User: My target is an acyl carrier protein from Actinomycetes: MNQTQQPSPSRTDGTDGPAGGHPAGGRPTAGAVTGWVLAFLAELLDVSPDEIDPATPLDELGVDSATVLVMCAGLAAEFGIPVRPRDVLDHFTADAVGEHLSAPLPAGV
The starting design is a 90-residue minibinder: SRAHARQFAEMIRSLAENDPEMAKVVLEESADWARADPNYDINLLIPATEENEKNLAASGGFQPEVRAYLRNLIAALKEAIARMKAKRSQ

A model of the two together, with the target as the first chain:
């Protein structure tokens, strides 16, 4: 979890017009967001992303309020969208964050 | 952890350089959150403060308003650290 790796080595930061990886009108896909969250958690827990069930509540994986802060900044930087702590706290699994931030309605904005 | 704190600070610097309007939003939301939440992890907060102080020291190219938001975030993080230290001394 430590010192040399971003959870994703991607250079896609979400500021290049449409959301990274998919041609959806400026929104990231649910899969891309969920994948980023899983990679973040995998680094936090020092496991493979494949070992994390995307339906597990984030607090069971060691995500606390300060970790939510890092997640929000990271998601905003990666996907170029504003992310509020409530966007994570009210959708408290990797799958739920992915669905929320990719939704056609900008509920997280 | 220190790796996550550095990641956060790098994301802030990238936003400040490439999307200053988003940087202001993220900085404001982060500061509001830091002040509102009584239960932050001090092991993230201390290095996040340290790394963002480096961002401020290297902020000559940022918009002045982004620098002001960054100072506000640093203040909020320090206030949160003080709260968490007070709880831990229990």
How does it sit on the target?

Reply: The binder's first helix lays F8, M11 and L15 along the target helix spanning L69 to A77. From its second helix, E29 forms a salt bridge with target R84, and W33 rests against target S65, L69, P85 and L89. The following loop meets target S65 and A66. All structures and outcomes here are computed, with no measured affinities behind them.

User: Each step mutates the incumbent, the best binder so far. How does M11F compare with the start in affinity?

Reply: It is predicted to fall short. M11 touches target A73, G74 and A77, whereas the variant has no reliable pose. A flexible chain may suit that shallow patch better than a plain phenyl ring.

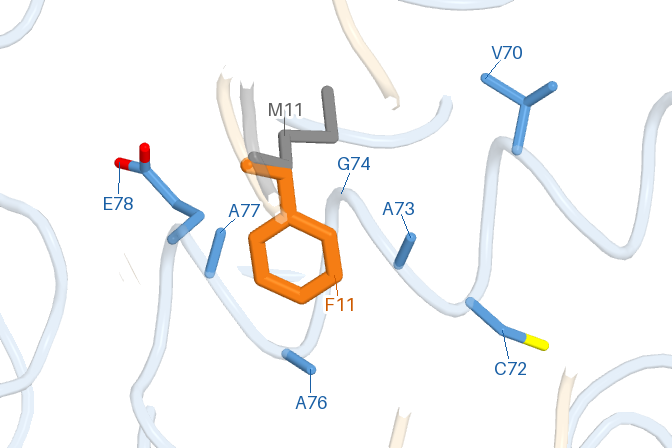
M11F on the earlier pose near target A73, G74 and A77, with the old side chain gray, the new orange and the target's residues blue. Here and below, any dashes link polar atoms that lie close in one sampled model; the description keeps to bonds found in a majority of the models.

User: How would D41M change the interaction?

Reply: It would likely weaken it. Binder loop residue D41 sits near target D64, so removing a like charge looks attractive. The variant cannot be placed confidently, however, and the contacts leave the loss unexplained.

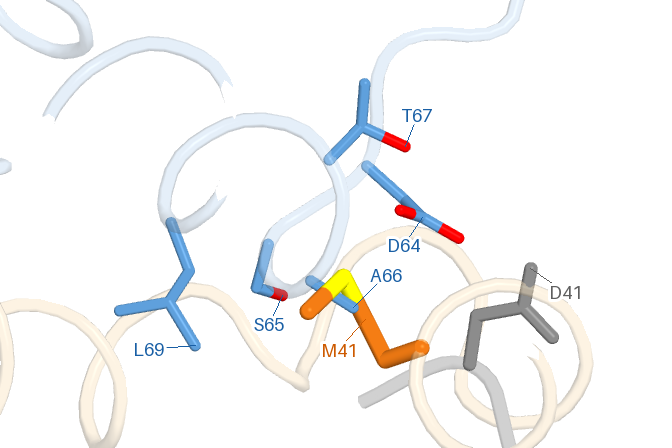
D41M on the earlier pose, near target D64, S65 and A66.

User: Predict the consequence of D37M for target engagement.

Reply: Probably weaker engagement. In the same loop, D37 hydrogen-bonds to target S65. Methionine is poorly suited to replace that bond, a plausible cause, though its pose is uncertain.

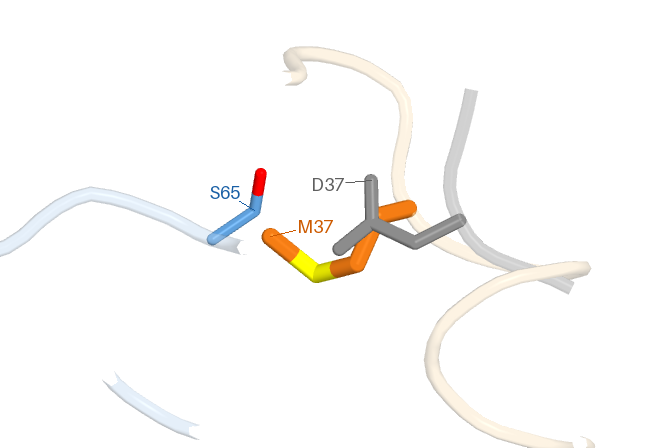
D37M beside target S65.

User: How does M11Y compare with the incumbent?

Reply: It is predicted to outperform it by far, and becomes the incumbent. Where methionine met target A73, G74 and A77, tyrosine meets C72, A73 and A76 and hydrogen-bonds to the V83 backbone, a reach that may anchor the ring.

The pose also shifts. Binder H4 trades target L44 for V70, binder Q7 gains target A73, binder V25 gains target R84, and binder F8 loses target V70 and A73.

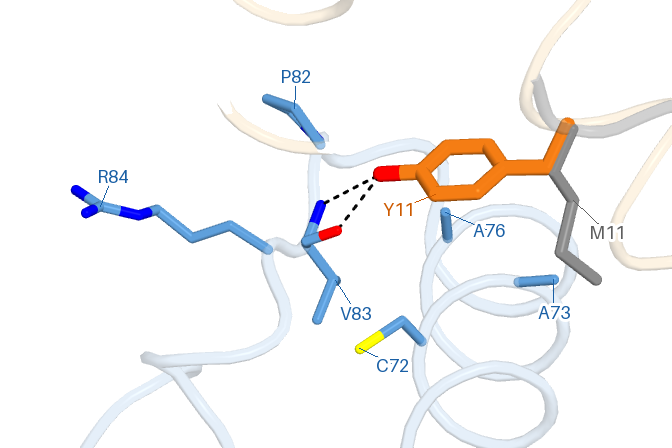
M11Y, with the old binder laid onto the new pose, near target C72, A73, A76 and V83.

User: What would E29H do to the interaction?

Reply: It is expected to weaken it greatly. Binder E29 now lies against target R84, P85 and R86, with a salt bridge to R84 and a hydrogen bond to the R86 backbone. Histidine yields no dependable pose, and a mostly neutral ring probably cannot do the carboxylate's work.

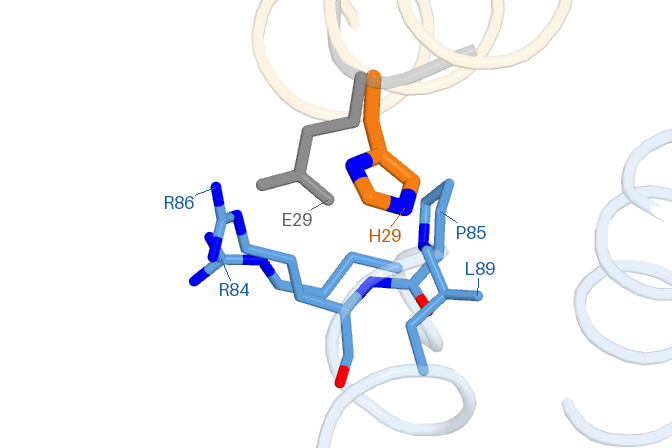
E29H on the earlier pose, near target R84, P85 and R86.

User: What do you predict for H4F?

Reply: Probably no change in engagement, so H4 stays. Either ring touches target V70 from the first helix, and binder L44 loses its contact there. The extra hydrophobicity seems to buy nothing.

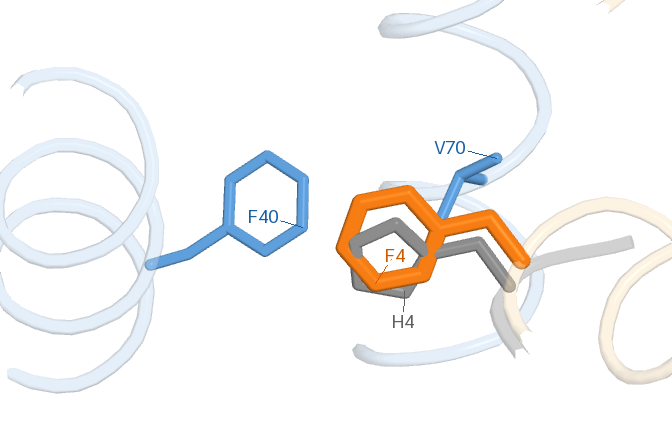
H4F near target F40 and V70.

User: How does S30R measure up?

Reply: It falls far short in predicted affinity. Both residues contact target L69 from the second helix. Binder M22 gains target R84, but binder Q7 loses target A73 and binder D37 loses part of its hold on target S65. A long, charged chain may fit poorly beside that leucine.

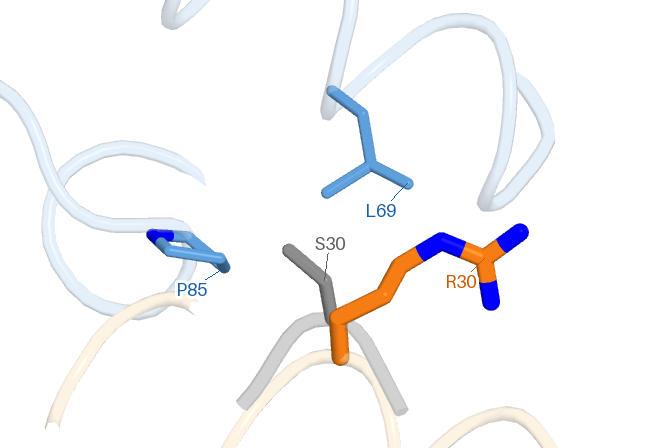
S30R near target L69 and P85.

User: How would V25W affect binding?

Reply: It would likely weaken it sharply. V25, on the second helix, rests against target R84, and the variant has no trustworthy placement. The indole may crowd the arginine that binder E29 pairs with.

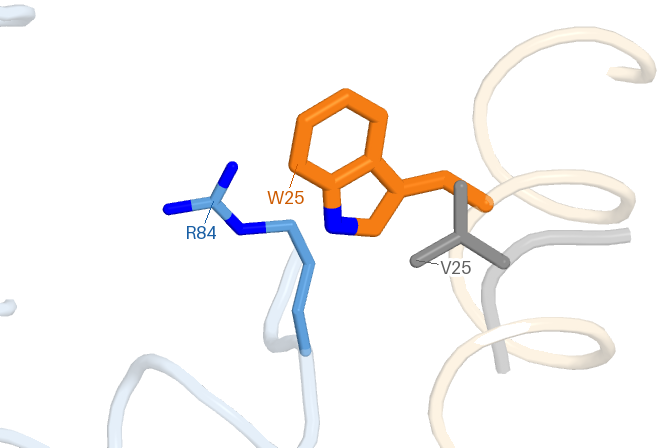
V25W beside target R84.

User: Predict the effect of M22E.

Reply: Engagement probably stays about the same, and M22 is retained. Glutamate keeps this second-helix position's contact with target P82 and adds a salt bridge to R84, but binder E29 loses its own. One bridge appears simply to replace the other.

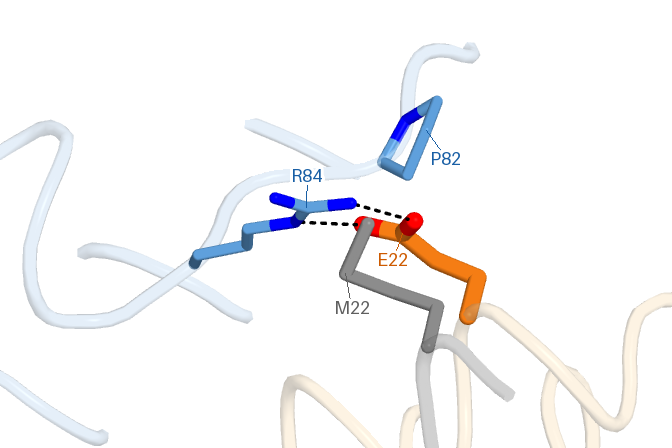
M22E near target P82 and R84.

User: How does A34L compare in affinity?

Reply: It is predicted to beat the incumbent and is carried forward. On the second helix, A34 has no consistent contact with the target. Leucine reaches target L69, plausibly burying more hydrophobic surface, while binder M22 picks up target R84.

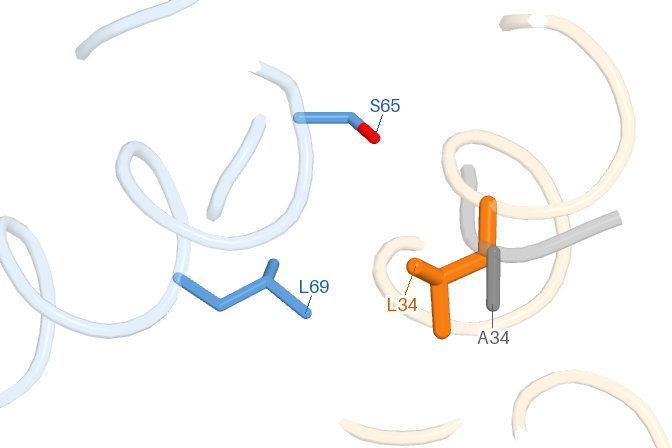
A34L near target S65 and L69.

User: How would S30I change the interaction?

Reply: It is expected to weaken it severely. Serine fits against target L69, while isoleucine leaves the pose unresolved. With both a charged and a hydrophobic replacement faring badly, limited space is the likely issue.

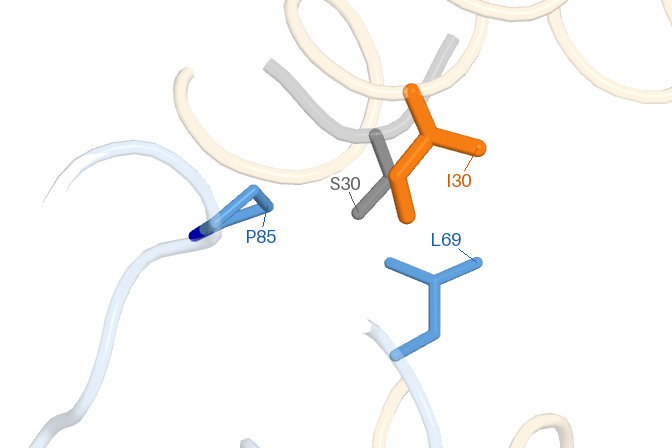
S30I near target L69 and P85.

User: What follows for engagement from Y40I?

Reply: Probably stronger engagement, making this the incumbent. The loop's tyrosine touches target S65, whereas isoleucine settles on target A66. A compact aliphatic group may fit better against that alanine's methyl.

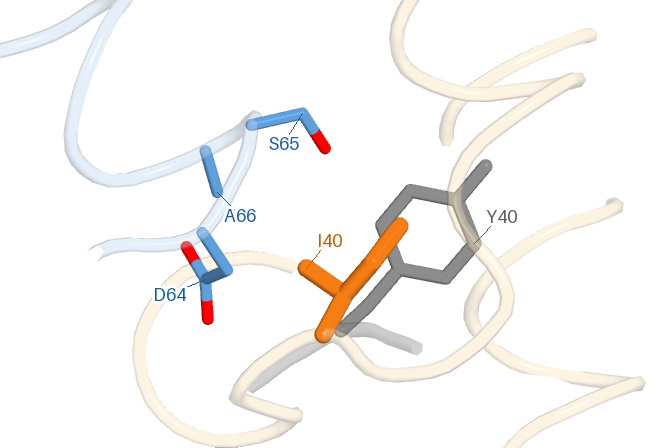
Y40I near target D64, S65 and A66.

User: Where does L34F stand against the incumbent?

Reply: Its predicted affinity is lower, so leucine stays. Phenylalanine keeps target L69 and adds S65 and A66, but binder I40 loses target A66 and binder F8 loses target A73. The ring seems to gain its contacts at other residues' expense.

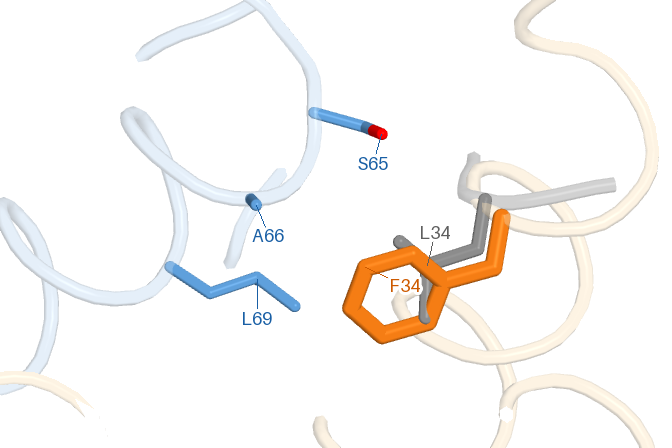
L34F near target S65, A66 and L69.

User: What would W33A do to binding?

Reply: It would likely strengthen it, and the mutation is kept. In the incumbent, W33 contacts target S65, V68, L89 and F92. Alanine gives up that packing and hydrogen-bonds to target S65 through its own backbone. Less bulk may let the second helix seat better, though the contacts alone do not establish that.

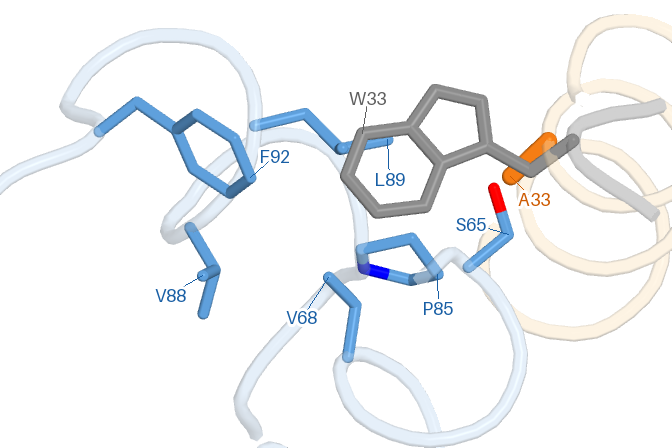
W33A near target S65, V68, L89 and F92.

User: Predict the consequence of Y11W.

Reply: Probably no real change, so Y11 remains. Tryptophan keeps target C72, A73 and A76 and replaces the hydrogen bond to V83 with packing, while binder M22 loses target P82 and R84. That bond thus seems dispensable if the ring reaches V83 another way, which the shorter phenylalanine may not manage.

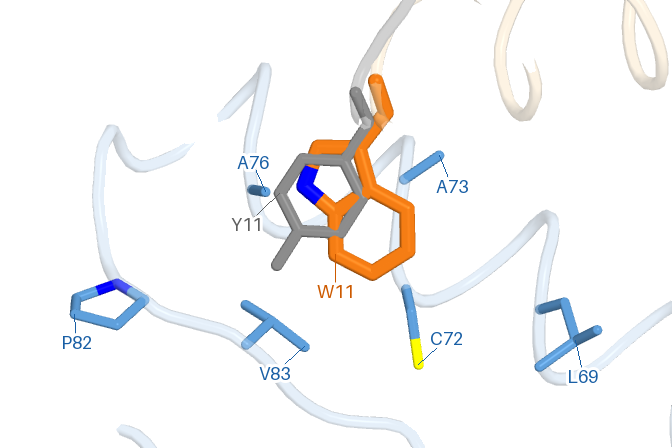
Y11W near target C72, A73, A76 and V83.

User: How does M22F compare?

Reply: It closely matches the incumbent in predicted affinity and is not adopted. Phenylalanine adds target V83 to methionine's contacts with P82 and R84, but binder Y11 loses target C72, perhaps offsetting the gain.

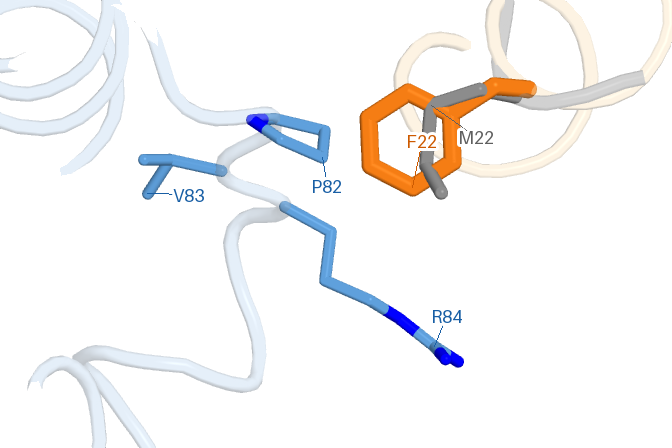
M22F near target P82, V83 and R84.

User: Which design is best overall?

Reply: The one carrying M11Y, W33A, A34L and Y40I, predicted to bind far better than the start and with a confidently modelled interface: SRAHARQFAEYIRSLAENDPEMAKVVLEESADALRADPNIDINLLIPATEENEKNLAASGGFQPEVRAYLRNLIAALKEAIARMKAKRSQ

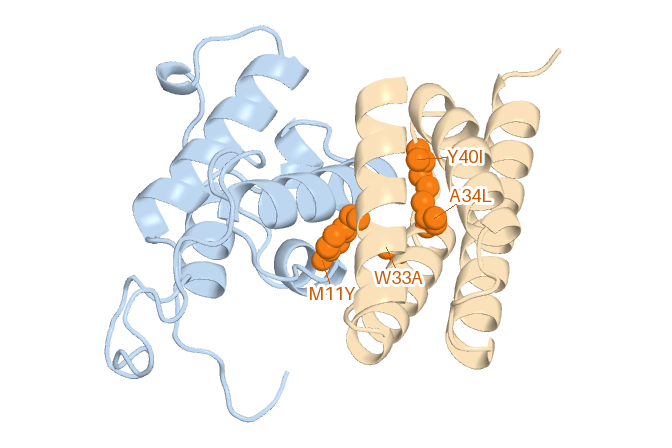
The final complex, with the target pale blue, the binder pale orange and side chains that differ from the start as orange spheres.

User: What does this target want from a binder?

Reply: The predictions favor tyrosine or tryptophan at binder position 11, covering target C72, A73 and A76 and reaching V83. They also favor keeping the binder's carboxylates: E29 for target R84 and the R86 backbone, D37 for target S65, and D41 for less obvious reasons.

Around target S65, A66 and L69, size appears decisive. The preferred binder has medium aliphatic side chains at 34 and 40 and small ones at 30 and 33. Binder positions 4 and 22 tolerate the replacements tried, without benefit.

The predictions argue against bulk at binder positions 25, 30 and 33, phenylalanine at 11 or 34, histidine at 29, and methionine at 37 or 41. A larger side chain can touch more of this target and still lower the expected affinity.